A nanobody against a gammaproteobacterial sigma factor

Our target is a sigma factor from Gammaproteobacteria, possibly just one domain of it, and our binder is a 126-residue nanobody. Every structure and outcome here is a computer prediction, and none comes from a binding experiment.

Target: MVLELLEDIARLLEGLKPEVRKVFLMVQCDWLTYKLITKQMGISLRSVERYVAEALYYCSVLRYGANE

Starting design: DVQLVESGGGLVQAGGSLRVSCAASGRTSSLLASGWFRQAPGKEREFVAAINLISGNTYYADSVKGRFTISRDSAKNTVYLQMNSLKPEDTAVYYCAAARFLSRDYASRPSQYDYWGQGTQVTVSS

Folding the sequences together gives this model.
């Protein structure tokens, strides 16, 4: 169950830019706060929000939107 | 395409314990997080706890920290809320919720959850 989820996420993430992928993994898998991510990556809160939105859109089109 | 069913609610004395369960069925592999909310009569729905289904990380409302524990059994597609040291103010309908994606920053917001159960009543007598 958990391993299957990780494999599915890994496949979805292959199509994302590295910085977008990294932020998405920090948010969704590690459950880091946006504030901590801004500090760890040296990027603005707006950038974190933008990367998350980009990743969610990408995943919804490829994984959930197409399969619903 | 995901159904959530709560169980385990009931009447319990103050200071007592109760465990409520949330069984998920359908396309459960799409779910990355689950949580519990509650609603007392005349009040707004209130966040209780959330769990990340990938990492097992948890997040609790301040009002329940140290008393409630959210957990999961992945083999059964079931999430639990163990409620200890119950108080009359914990009386509410408890709702299970699940999300395809959830950030920690927004885990307390009902609008961030995609699927909801029907609720189970918990009543704590004084």
């Amino acid at each position: 169950m958990v391993l299957e989820l990780l494999e599915d996420i890994a496949r979805l993430l292959e199509g994302l830019k590295p910085e977008v992928r990294k932020v998405f993994l920090m948010v969704q898998c590690d459950w880091l706060t946006y504030k901590l991510i801004t500090k760890q990556m040296g990027i603005s809160l707006r950038s974190v929000e933008r990367y998350v939105a980009e990743a969610l859109y990408y995943c919804s089109v490829l994984r959930y939107g197409a399969n619903e | 395409d995901v159904q959530l069913v709560e169980s385990g609610g009931g009447l319990v004395q103050a200071g007592g314990s109760l465990r409520v369960s949330c069984a998920a069925s359908g396309r459960t592999s799409s779910l990355l997080a689950s949580g519990w909310f509650r609603q007392a009569p005349g009040k707004e729905r209130e966040f209780v706890a959330a769990i990340n289904l990938i990492s097992g990380n948890t997040y609790y409302a301040d009002s329940v920290k140290g008393r409630f524990t959210i957990s999961r059994d992945s083999a059964k597609n079931t999430v639990y809320l163990q409620m200890n040291s119950l108080k009359p103010e914990d009386t509410a309908v408890y709702y299970c919720a699940a999300a395809r994606f959830l950030s920690r920053d927004y885990a307390s917001r009902p609008s961030q959850y995609d699927y909801w159960g029907q609720g189970t009543q918990v009543t704590v007598s004084s």

Numbering runs sequentially along each chain, without an antibody scheme. From CDR1, the binder's Leu32 rests on the target's Leu5. In CDR2, Ile54 lies against target Leu6 and Cys29, while Asn52, Ser55 and Asn57 hydrogen-bond to the target backbone at Gln28, Cys29 and Asp30, respectively. In CDR3, Phe101 sits among target Phe24, Gln28, Leu56 and Cys59, and the backbone of Leu102 bonds to target Gln28 and Trp31. The binder's Arg104, Asp105 and Tyr106 cover the target's Trp31, Thr33 and Tyr34.

Step 1. S29Y with R104V is predicted to be harmless, scoring about level with the start. Position 29 only grazes the target's Leu5 either way, and valine meets target Trp31 and Thr33 as arginine did, so that positive charge seems dispensable. Ile54 loses the target's Cys29. The start remains the working design.

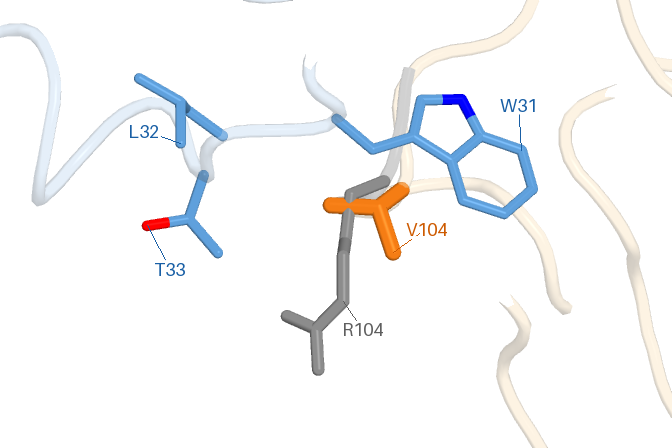
R104V beside target Trp31, Leu32 and Thr33, with the old side chain gray, the new one orange and the target's residues blue. Dashes in these pictures mark polar contacts in a single prediction; only those that persist from model to model count as bonds in the text.

Step 2. S29K, S30R and F101W together are superior by the score, and all three carry forward. Lys29 stays marginal, but Arg30 reaches the target's Tyr64 and Gly65, where serine had no lasting contact. Trp101 keeps phenylalanine's partners and adds target Leu12 and Tyr64, plausibly because its larger ring fills this mostly hydrophobic pocket better. Arg100 also gains a hydrogen bond to the target's Gly65 backbone, and Arg27 meets target Glu68. We cannot divide the credit here.

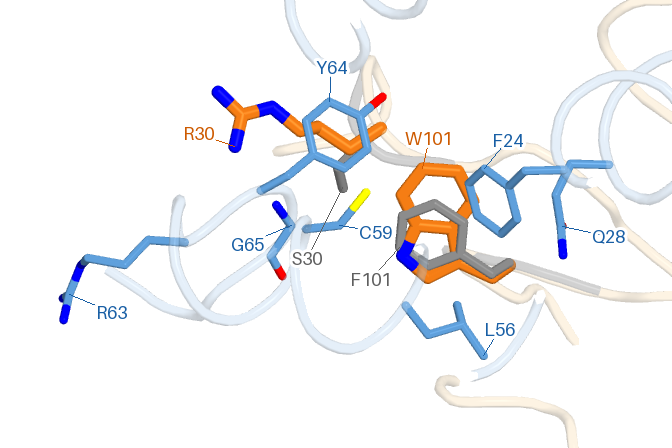
F101W and S30R with target Phe24, Gln28, Leu56, Cys59, Tyr64 and Gly65.

Step 3. The combination A50K, N57L and D105G is predicted to be very harmful and is dropped. The variant cannot be placed reliably, so we reason from the old contacts. Asn57 and Asp105 bonded to the target backbone at Asp30 and Tyr34, which neither replacement can do through a side chain. Lysine at 50 might also crowd the target's Trp31.

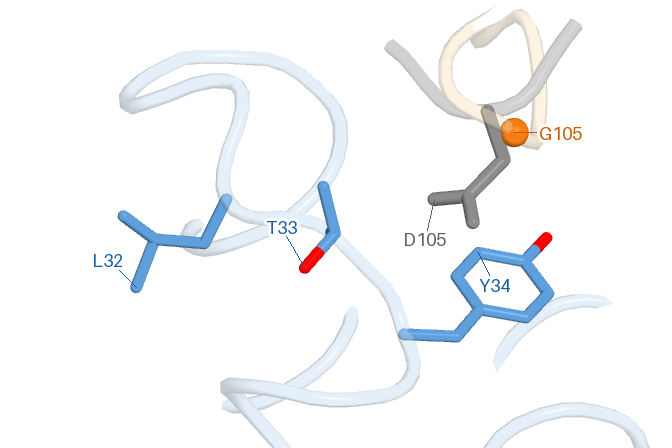
D105G near target Leu32, Thr33 and Tyr34, with the variant laid onto the earlier design's pose.

Step 4. W101V is far inferior by the score, so tryptophan stays. No dependable pose emerges. The indole reached target Leu12, Phe24, Gln28, Leu56, Cys59 and Tyr64, and valine, though hydrophobic, is probably too small to span that pocket.

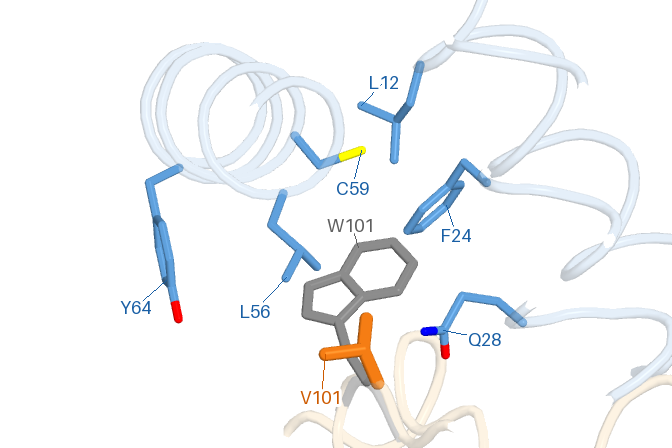
W101V among target Leu12, Phe24, Gln28, Leu56, Cys59 and Tyr64.

Step 5. Next is S55I, a change predicted to be harmful and left behind. Isoleucine trades serine's hydrogen bond to the target's Cys29 backbone for contact with target Asp30, probably a poor partner for a greasy side chain. Farther away, Arg27, Arg30 and Arg100 each lose an interaction with the target's C-terminal tail.

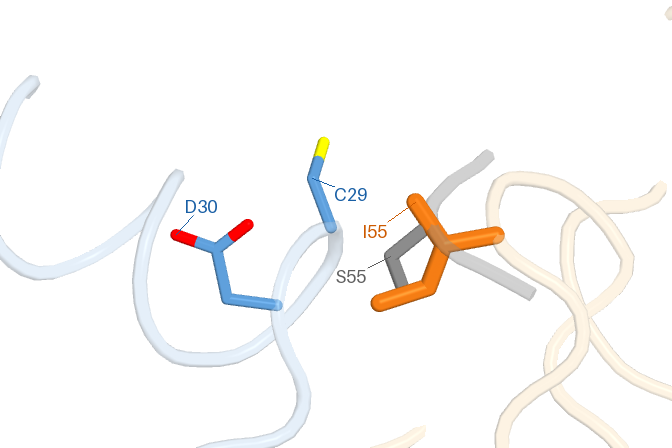
S55I beside target Cys29 and Asp30.

Step 6. R100V is predicted to be helpful and joins the working design. Arginine touched the target's Gly65 and bonded to its backbone, whereas valine lies against target Tyr64. Ile54 also gains target Val2. A compact hydrophobic group beside that aromatic ring seems to be worth more than the lost hydrogen bond.

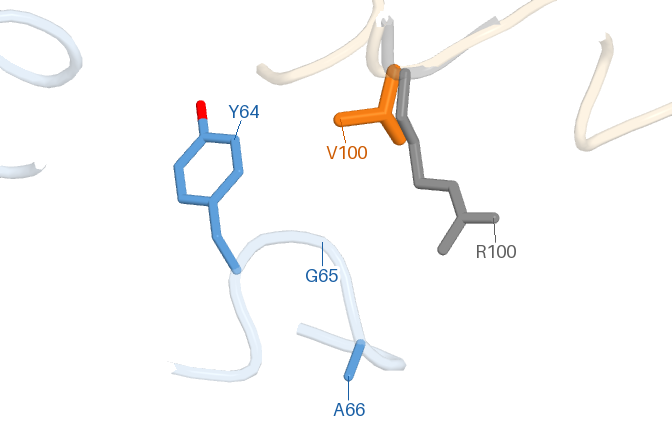
R100V with target Tyr64, Gly65 and Ala66.

Step 7. Pairing S55N with D105G gives a design much inferior by the score, which we set aside. Its placement is uncertain. Ser55 by now only brushes the target, while Asp105 lies against target Thr33 and Tyr34 and bonds to the latter's backbone. Losing that grip is a likely cause, as in step 3, but D105G is never tested alone.

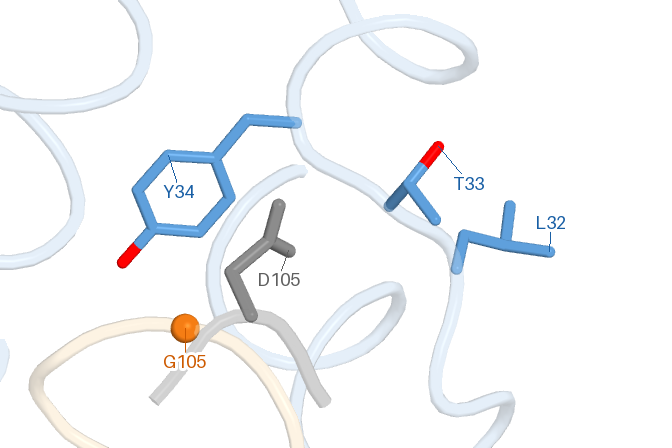
D105G beside target Leu32, Thr33 and Tyr34.

Step 8. S55P is predicted to be strongly harmful, and serine stays. Proline makes firmer contact with the target's Cys29, but the pose moves. Ile54 and Trp101 gain hydrogen bonds to target Gln28, while Ile54 loses target Val2 and Leu5, and the binder's Leu32 loses target Ile9. Proline's rigid backbone may reshape CDR2 and loosen its hold on the target's first helix.

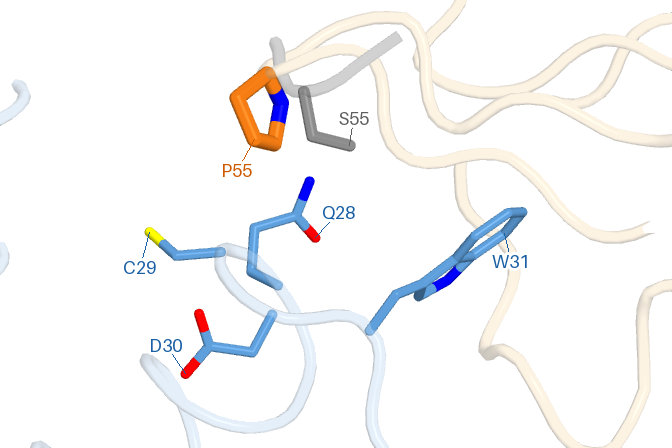
S55P with target Gln28, Cys29, Asp30 and Trp31.

Step 9. With L102E, R104Y and Y115K, the design is far inferior by the score and is discarded. It has no trustworthy pose. Leu102 lay against the target's Trp31, with its backbone bonded to that residue and Gln28, and burying a charge there could be costly. Arg104 also met target Trp31, and Tyr115 only skimmed target Gly65. Any of the three may contribute.

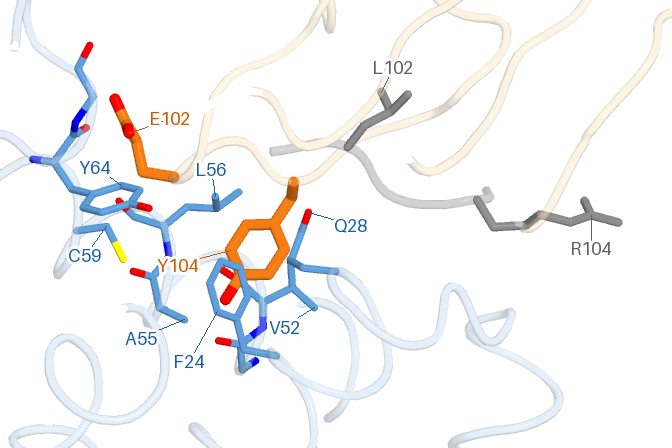
R104Y and L102E, laid onto the earlier design's pose, with target residues including Phe24, Gln28, Leu56 and Tyr64.

Step 10. R30A, L32S and N57W are jointly predicted to be very harmful, and none is kept. Ala30 no longer reaches the target's Tyr64, and Ser32 gives up leucine's contacts with target Leu5 and Ile9. Trp57 touches target Asp30 but loses asparagine's bond to its backbone. Val100 and Trp101 also lose target Tyr64, and Arg27 comes near the like charge of target Arg63. The cost is probably shared.

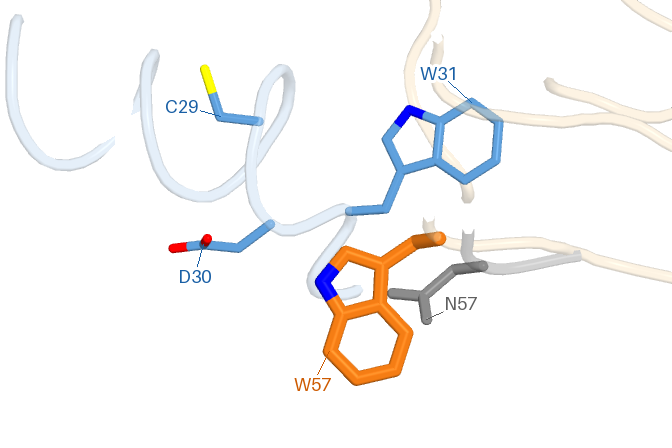
N57W near target Cys29, Asp30 and Trp31.

Step 11. K29L plus N52I proves greatly inferior by the score and goes no further. The model cannot settle on a pose. Lys29 hardly met the target, so suspicion falls on replacing Asn52, which rested on target Trp31 and bonded to the target's Gln28 backbone. Isoleucine's side chain cannot make that bond.

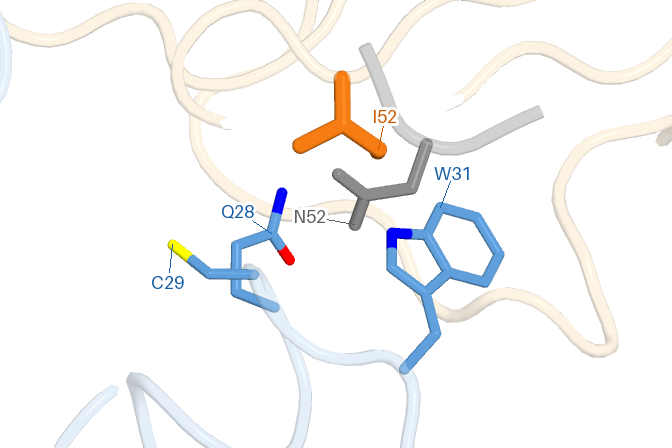
N52I with target Gln28, Cys29 and Trp31.

Step 12. Together, A33P, T58S and Y106R are predicted to be highly harmful, so the working design stands. Positions 33 and 58 had only glancing contact with the target's Trp31. The clearest loss is at 106, where tyrosine lay against target Tyr34 and arginine scarcely reaches it. Proline might also strain CDR1, which the contacts cannot tell us.

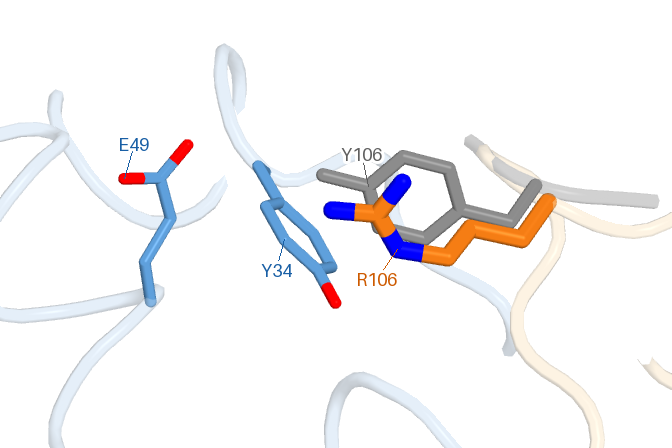
Y106R near target Tyr34 and Glu49.

Step 13. A50M with R104F is markedly inferior by the score and is dropped, with no reliable pose to inspect. Both positions border the target's Trp31, Ala50 loosely and Arg104 closely. Since valine is tolerated at 104, crowding by methionine or the rigid ring seems likelier than the loss of charge.

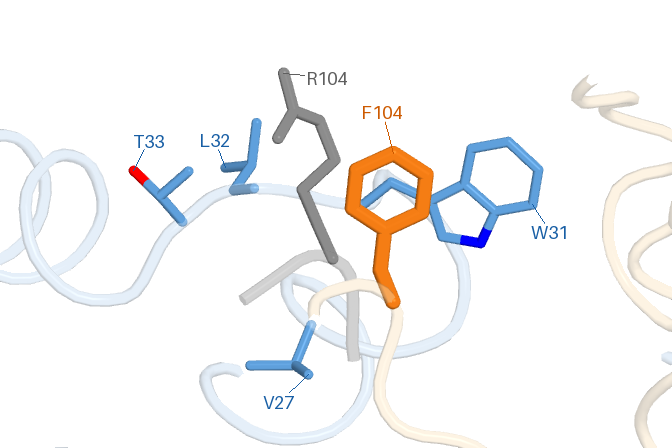
R104F with target Val27, Trp31, Leu32 and Thr33.

Step 14. The pair K29S and A50P is predicted to be helpful and enters the working design. Position 29 returns to serine, still just grazing the target's Leu5. Pro50 sits against target Trp31, which alanine only brushed. Ala107 also gains that tryptophan, while Val100 and Asp114 reach target Ala66. Proline's compact ring against the indole is a plausible explanation, though the changes are not tested separately.

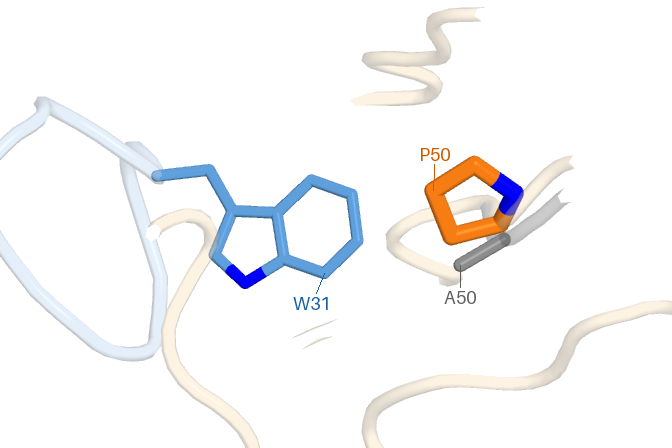
A50P beside target Trp31.

Step 15. R30S, a return to the starting residue, is predicted to be strongly harmful, so arginine stays. Serine loses the contact with the target's Tyr64. Although Ser103 gains target Tyr34, Val100 loses target Gly65 and Ala66, and Ile54 loses target Val2. This single change suggests that arginine's long side chain helps hold the target's tail against the binder.

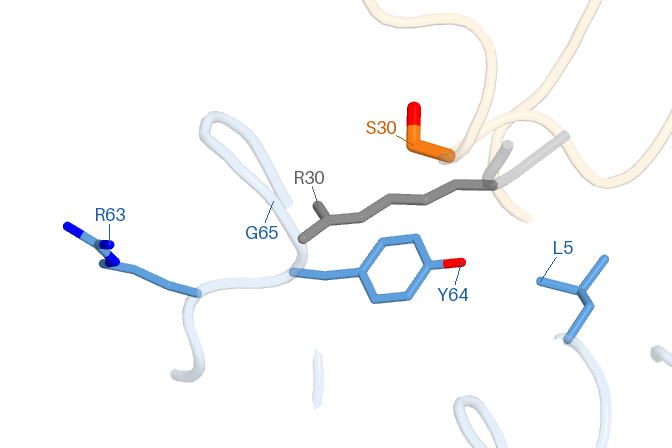
R30S with target Leu5, Arg63, Tyr64 and Gly65.

Step 16. By the score, S103R with Y106V is far inferior, and neither is kept. Arg103 reaches the target's Leu56, where serine made only slight contacts elsewhere, but Val106 loses target Tyr34. Ile54, Asn57 and Val100 each shed a contact too. As in step 12, removing the ring at 106 may matter, though a charge beside leucine could also hurt.

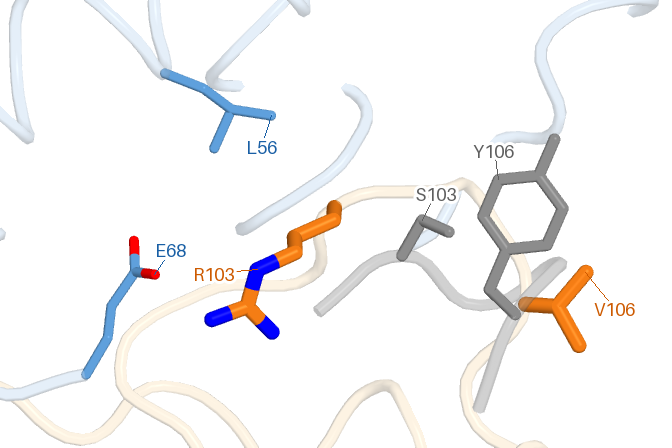
S103R and Y106V with target Leu56 and Glu68, the old binder laid onto the new pose.

The best design is the one from step 14. It differs from the start by S30R, A50P, R100V and F101W, is far superior by the score, and has a confidently predicted interface.

Final design: DVQLVESGGGLVQAGGSLRVSCAASGRTSRLLASGWFRQAPGKEREFVAPINLISGNTYYADSVKGRFTISRDSAKNTVYLQMNSLKPEDTAVYYCAAAVWLSRDYASRPSQYDYWGQGTQVTVSS

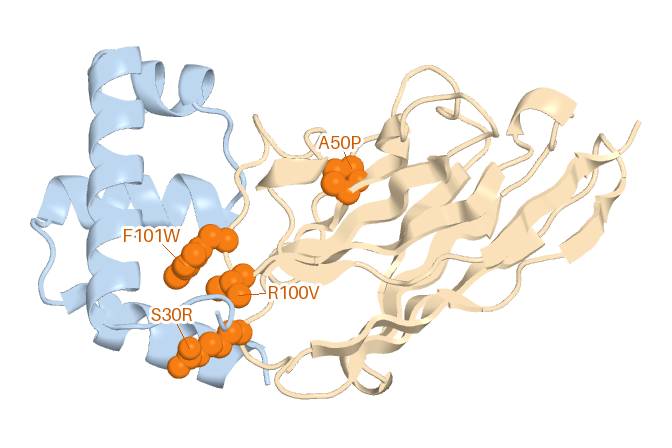
The final complex, with the target pale blue, the binder pale orange and the side chains that differ from the start as orange spheres.

So what does this target want? The predictions favor a large aromatic at binder position 101, filling the pocket around target Phe24, Leu56 and Cys59. Beside the target's Tyr64, they favor a long arginine at 30 and a compact valine at 100. These three positions have support from single changes.

With less certainty, the predictions favor surrounding target Trp31 with Pro50 and Leu102, keeping hydrophobic Leu32 and Ile54 against the target's first helix, and setting an aromatic at 106 against target Tyr34. Asn52, Asn57 and Asp105 supply short polar side chains that bond to the target backbone. Position 29 appears comparatively free.

The predictions argue against shrinking residues 30 or 101 and against isoleucine or proline in place of Ser55. Judging from combined changes only, they also discourage long side chains at 50, aromatics at 104, a charge at 102, and giving up those backbone hydrogen bonds.